Mutating a minibinder against a Trichococcus helix-turn-helix protein

The starting design is a 78-residue, three-helix minibinder modelled against the helix-turn-helix multiple antibiotic resistance protein from Trichococcus.

Target sequence: MKIDFLKKELWDLLRTIQDSKDIVICPIAKAHNMTPLQLRLLMEINAAEEISLSRLSKVLEMNNGNVSTLCKKMEQRGFLTRQRRLDDERYIALKISPDGKRVLQQMDADMHDKYCLFLDCVSEEQLEKITTGLKELQLLLRKMNDQ

Starting design: PTEEEEKELSERVQDEQLALLKAVVRYAKRTGKISFELMMVFFDALTVIVQSLIPGYVTPELLRSFLDIQRRFPRVQQ

A model of the two together, with the target as the first chain:
Amino acid sequence: MKIDFLKKELWDLLRTIQDSKDIVICPIAKAHNMTPLQLRLLMEINAAEEISLSRLSKVLEMNNGNVSTLCKKMEQRGFLTRQRRLDDERYIALKISPDGKRVLQQMDADMHDKYCLFLDCVSEEQLEKITTGLKELQLLLRKMNDQ
Amino acid sequence: PTEEEEKELSERVQDEQLALLKAVVRYAKRTGKISFELMMVFFDALTVIVQSLIPGYVTPELLRSFLDIQRRFPRVQQ
């Protein structure tokens, strides 16, 4: 197998994964008038008791300015609160609001209602084949890189 | 960061994301619950695994961020 062919197959797989994510995630996000990125932002804030803007930016892999803009919009919609610390005005603490928690719970219910039967299509054997195959591919690529 | 450190970091990320992928699916099958959060974690783990296989695609800084995300994601319990 040529290395260029394998690289192309990996890029095609990545594209397929992202397309599938969009098919699953985007309709539910759109039904609640949110982008998937806005939802990801709320999920990260909900998972933390309190998170700084700087820390959230690292988690989302975005620059502080873009994250600040997203947080401002989500605060305006009532889904989170922002507070500057008195001892460091550059430190912005972010917390999810009760309405933010409620919308995440509604999206969870929508996802479950839409995809609960999919669980019957996934077997333990299939999961093991997929993860074993990905691990074998990792080992093969490492051996090729060691040449 | 050295090539050896980057390689070790990539291996750690891949192993942790594979374990996470299994845990997510097994949790969903055990509980009978699929949530928006669970699906996001599933797709994110799979994306990271494949990104980490592509030579030269991810930087050491990006790889470290993948580990930070995993450590902060709560495991969904019943």

The binder's first helix lies along target residues Glu124 to Asp146, mixing salt bridges with nonpolar contacts. A loop passes the target's Asp108 and His112, and the second helix covers a largely hydrophobic target surface that includes Leu14, Ile17 and Met43. All structures and binding effects here are computed, not measured, with outcomes reflecting how a structure prediction model judges the interface. Each mutant is made from the best binder so far, the incumbent, and compared with it.

What does K7R do in the first helix, where Lys7 forms a salt bridge with target Asp146? Predicted binding is essentially unchanged, so lysine stays. Arginine keeps the bridge and touches the target's Arg142, where like charges may offset the added contact.

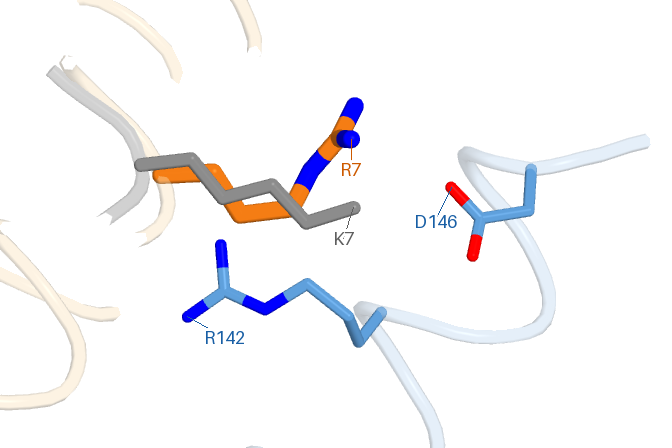
K7R is shown near target Arg142 and Asp146, with the old side chain gray, the new one orange and target residues blue. Each close-up shows one of several predicted models, with close polar atoms joined by dashes; the text counts only contacts that most of the models share.

How do K22D, V25W and I54F fare together, given that Lys22 pairs with target Glu128, Val25 touches target Leu127, and Ile54 meets target Leu10 and Trp11? They reduce predicted binding and are dropped. Trp25 adds contacts and Phe54 keeps the old ones, but Asp22 cannot bridge, and the binder's Arg26 loses its bridges too. An acid facing an acidic patch may be responsible, though no mutation is isolated.

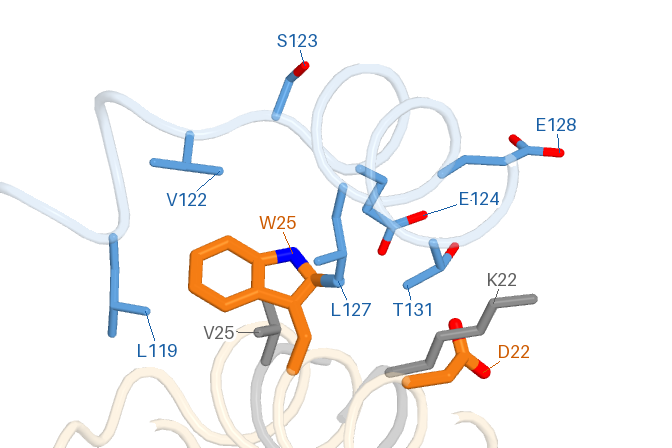
V25W and K22D are shown with target residues including Leu119, Leu127 and Glu128.

What follows from L53R, which replaces a second-helix leucine resting against target Leu10, Leu137, Gln138 and Leu141? Predicted binding is improved, making this mutant the incumbent. The binder shifts, and Arg53 lies against target Leu134, Lys135 and Gln138, with a backbone hydrogen bond to the last. The new seating may explain the gain, although the binder's Lys7 and Glu11 lose their original salt bridges.

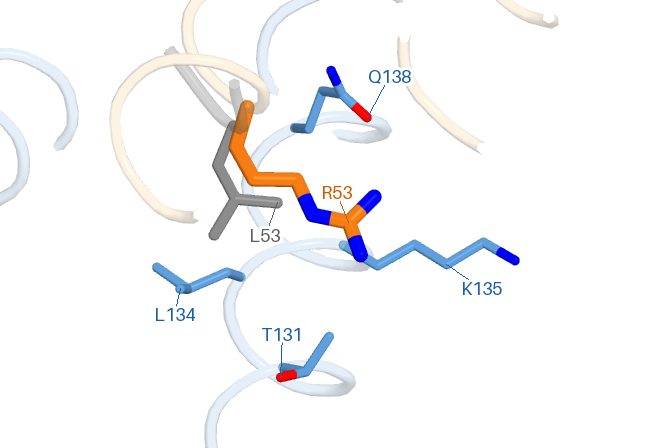
L53R is shown near target Leu134, Lys135 and Gln138, with the old binder laid onto the new pose.

Does S35N matter in the loop, where Ser35 only grazes target Asp108 and Met111? It leaves predicted binding about the same and is not kept. Asparagine sits more firmly against that aspartate, but small contact losses elsewhere may cancel any benefit.

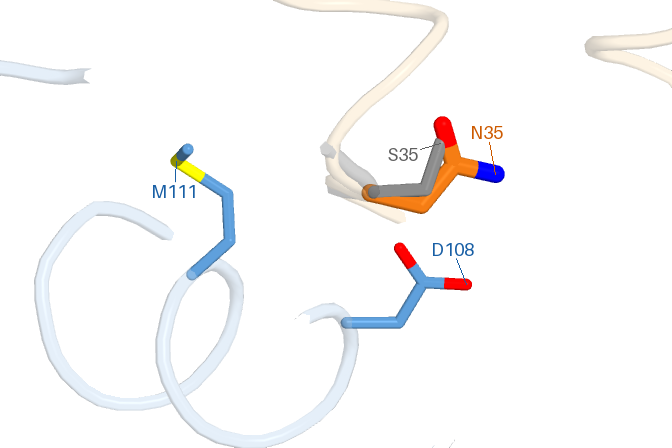
S35N is shown beside target Asp108 and Met111.

What about S65A, at a third-helix serine with no stable target contact? Predicted binding improves, and Ala65 joins the incumbent. Alanine makes no stable contact either, but the binder's Lys7 and Glu11 regain their bridges to target Asp146 and Arg142. Alanine favors helices, so the effect may act through the binder's fold.

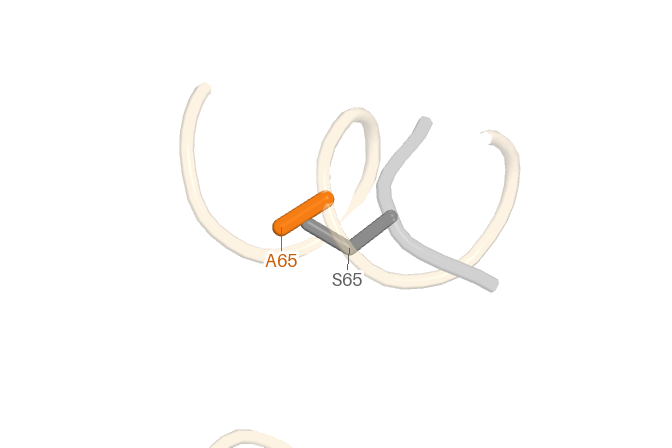
S65A is shown with no target residue close enough to draw.

How does Q14W affect the first helix, where Gln14 hydrogen-bonds to target Gln138 and Arg142? Predicted binding is reduced, so glutamine remains. Tryptophan lies against target Thr131, Leu134 and Lys135, while the binder's Leu18 loses the latter two. The ring probably crowds its neighbor as well as forfeiting the hydrogen bonds.

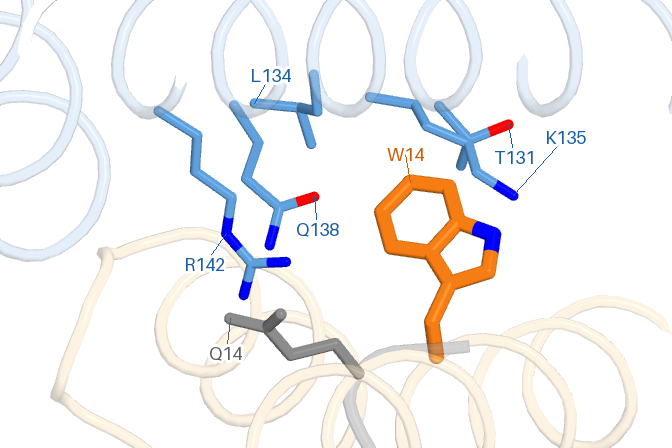
Q14W is shown among target Thr131, Leu134, Lys135, Gln138 and Arg142.

What happens with T47A, at a second-helix threonine resting on target Leu14? There is no real change in predicted binding, and the incumbent stands. Alanine just brushes target Leu14, Ile17 and Gln18, suggesting that threonine's contact contributes little.

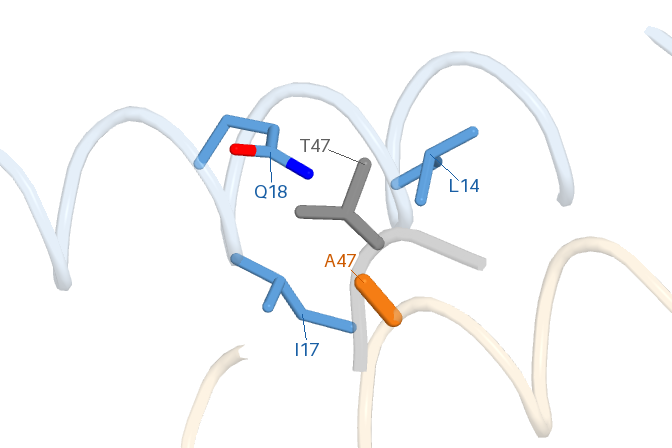
T47A is shown near target Leu14, Ile17 and Gln18.

Ser35 grazes target Asp108, Phe36 sits among target Ile25, Ile28, Leu39, Met43, Met107 and Met111, and Pro55 touches target Lys7 and Leu141, so what do S35T, F36V and P55A do together? They improve predicted binding, and all are carried forward. Thr35 settles against the aspartate, Val36 gives up the isoleucines but keeps the rest of the pocket, and Ala55 has no lasting contact. Valine may fit more easily, or removing proline may relax the second helix, but this mutant cannot separate the causes.

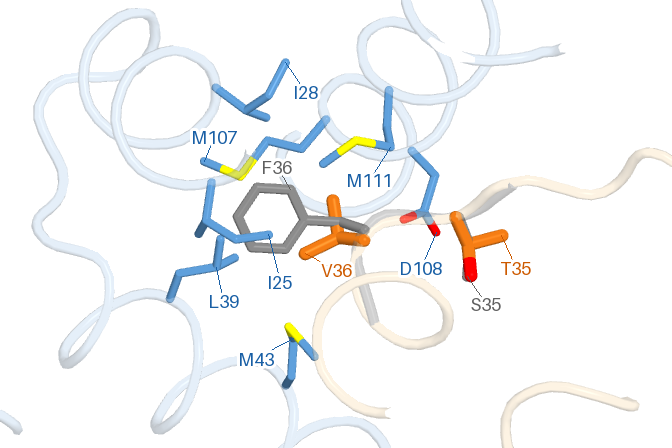
F36V and S35T are shown with target residues including Leu39, Met43, Asp108 and Met111.

How does T47S compare with the threonine lying against target Leu14? Predicted binding is effectively unchanged, and Thr47 stays. Serine makes only glancing contacts, as alanine does, so neither threonine's methyl nor its hydroxyl appears essential.

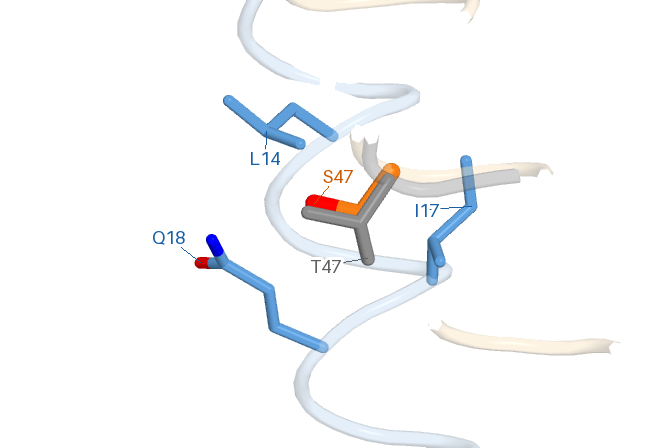
T47S is shown near target Leu14, Ile17 and Gln18.

What results from E6L, E11A and T47A, when Glu6 has no regular partner, Glu11 bonds to target Gln138 and Arg142, and Thr47 touches target Leu14? The combination reduces predicted binding and is discarded. Leu6 and Ala11 make no stable contacts, Ala47 makes faint ones, and the binder's Lys7 and Asp15 lose salt bridges. Since T47A alone is tolerated, the first-helix mutations are the likelier cause.

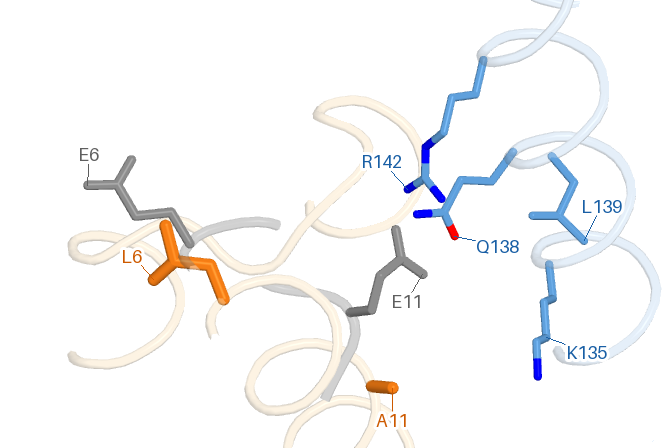
E11A and E6L are shown with target Lys135, Gln138, Leu139 and Arg142.

With Val50 nestled against target Leu10, Leu13, Leu14 and Ile17, Arg71 bridging to target Glu44, and Arg72 touching target Arg40, what do V50Y, R71Y and R72E bring? Predicted binding is greatly reduced, and none is kept. The binder shifts, Tyr50 hydrogen-bonds to the backbone of target Leu10, and both third-helix positions disengage. Tyrosine may be too bulky for this nonpolar patch, though losing the arginines could also matter.

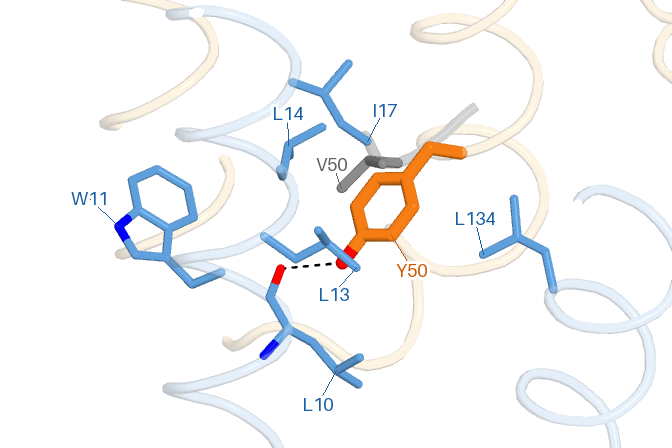
V50Y is shown among target residues including Leu10, Leu13, Leu14 and Ile17.

What is the effect of K22T, given that Lys22 lies on target Leu127 and Thr131 and pairs with target Glu128? Predicted binding holds about level, and lysine is retained. Threonine scarcely reaches the target and makes no salt bridge. That bridge therefore seems dispensable, and its loss alone is unlikely to explain the mutant containing K22D.

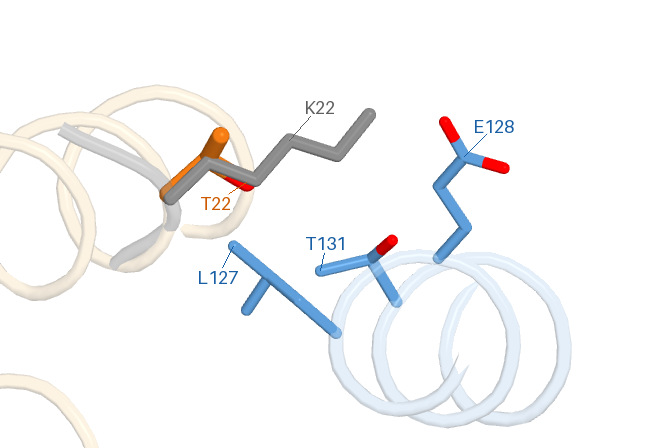
K22T is shown beside target Leu127, Glu128 and Thr131.

Does the reversion T35S make a difference where Thr35 leans on target Asp108? Predicted binding is practically unchanged, and the incumbent keeps threonine. Serine makes the same contact, which points to F36V, P55A or both as the source of the earlier gain.

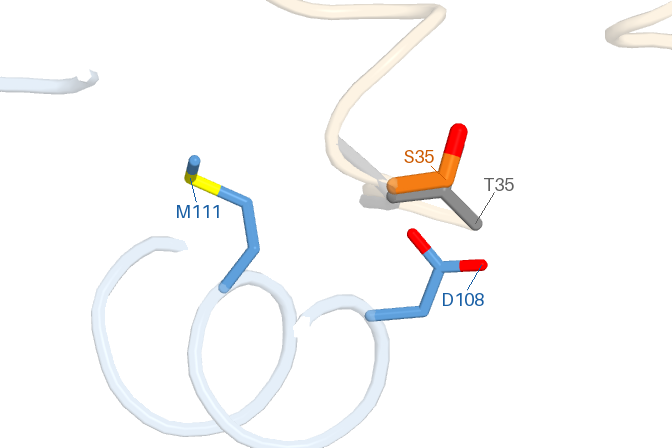
T35S is shown beside target Asp108 and Met111.

How does E11W fare, replacing a glutamate that hydrogen-bonds to target Gln138 and bridges to target Arg142? The mutant leaves predicted binding much as it is and is not adopted. Tryptophan rests against both residues, perhaps making up in surface contact for the lost polar bonds.

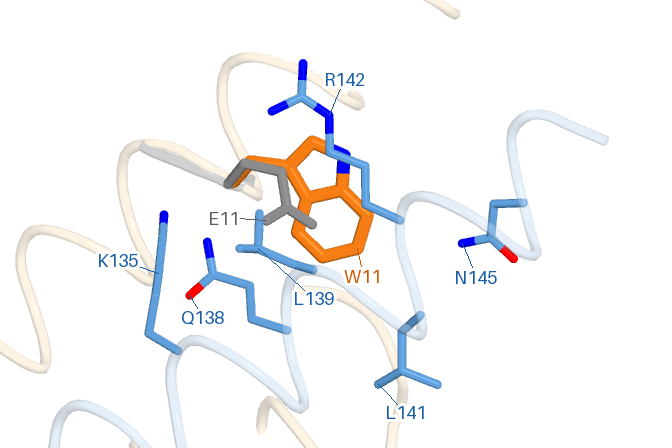
E11W is shown with target residues including Gln138 and Arg142.

What if E11A, T35S and T47A are combined, changing side chains that meet target Gln138 and Arg142, Asp108, and Leu14, respectively? Predicted binding is about unchanged, so the incumbent remains. Ser35 keeps its contact, while both alanines only skim the target. Glu11 thus looks dispensable, and suspicion for the earlier loss moves to E6L, alone or in combination, although no direct contact explains it.

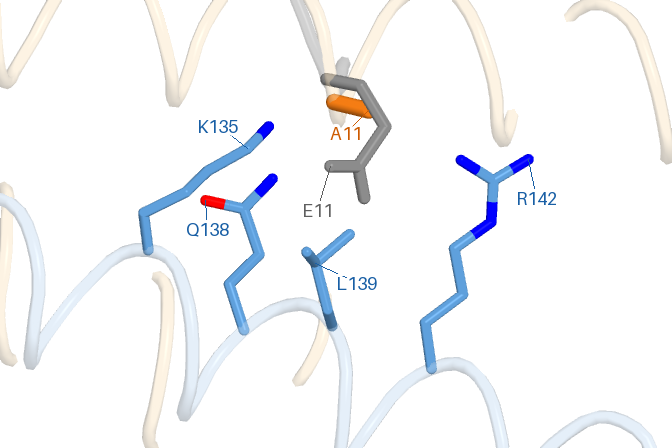
E11A is shown near target Lys135, Gln138, Leu139 and Arg142.

What do A45L, R53L and A55F do in the second helix, where Arg53 hydrogen-bonds to target Gln138 and neither alanine has a stable target contact? No clear change in predicted binding follows, and they are set aside. Leu53 meets target Leu10, Gln138 and Leu141, while Leu45 and Phe55 find no consistent partner. Arginine's earlier advantage may therefore depend on the surrounding sequence.

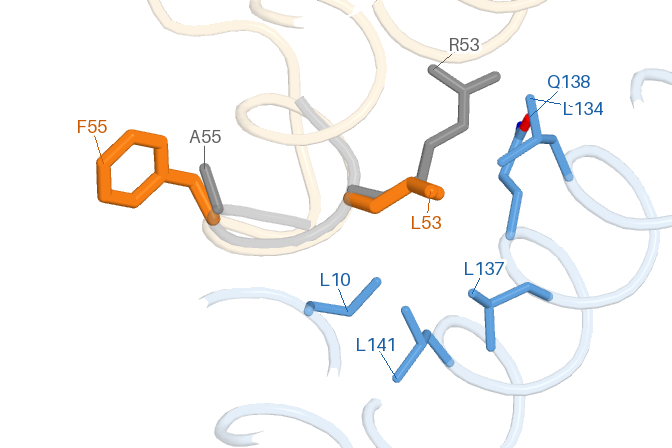
R53L and A55F are shown with target residues including Leu10, Gln138 and Leu141.

The best design overall carries S35T, F36V, L53R, P55A and S65A. Its predicted binding is greatly improved over the start, and its interface is modelled with confidence.

Final design: PTEEEEKELSERVQDEQLALLKAVVRYAKRTGKITVELMMVFFDALTVIVQSRIAGYVTPELLRAFLDIQRRFPRVQQ

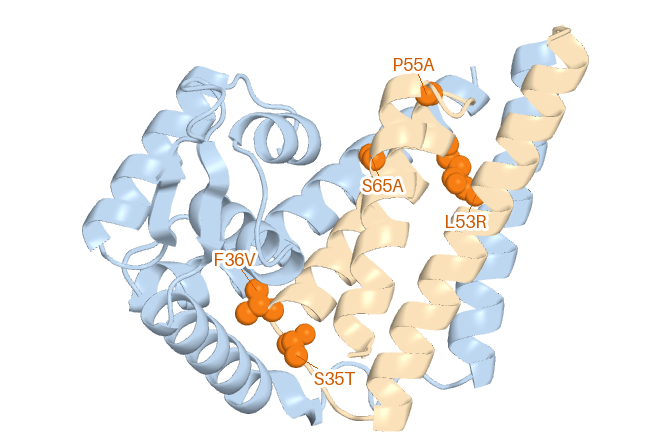
The final complex shows the target in pale blue and the binder in pale orange, with side chains that differ from the start as orange spheres.

Against this target, the predictions favor a hydrophobic face on the binder's second helix. Val36 and Met40 meet the pocket around target Leu39 and Met43, Phe43 covers target Val24, and Leu46, Val50 and Ile54 follow the target from Leu10 to Ile17. On the first helix, Leu18 and Val25 supply nonpolar contact, and glutamine is preferred to tryptophan at position 14. Complementary charges border this core, including binder Asp15 with target Lys135, binder Arg26 with target Glu124 and Glu128, and binder Arg71 with target Glu44. Many of these roles are inferred from the modelled structure alone.

The predictions also favor alanine at binder position 65, valine at 36 together with alanine at 55, and, in at least one background, arginine at 53. Positions 7, 11, 35 and 47 tolerate some variety, and 22 accepts threonine. Besides bulk at 14, the changes to avoid are tyrosine at 50 with loss of the arginines at 71 and 72, an acid at 22 with aromatics at 25 and 54, and leucine at 6 with alanines at 11 and 47, each disfavored only as a combination.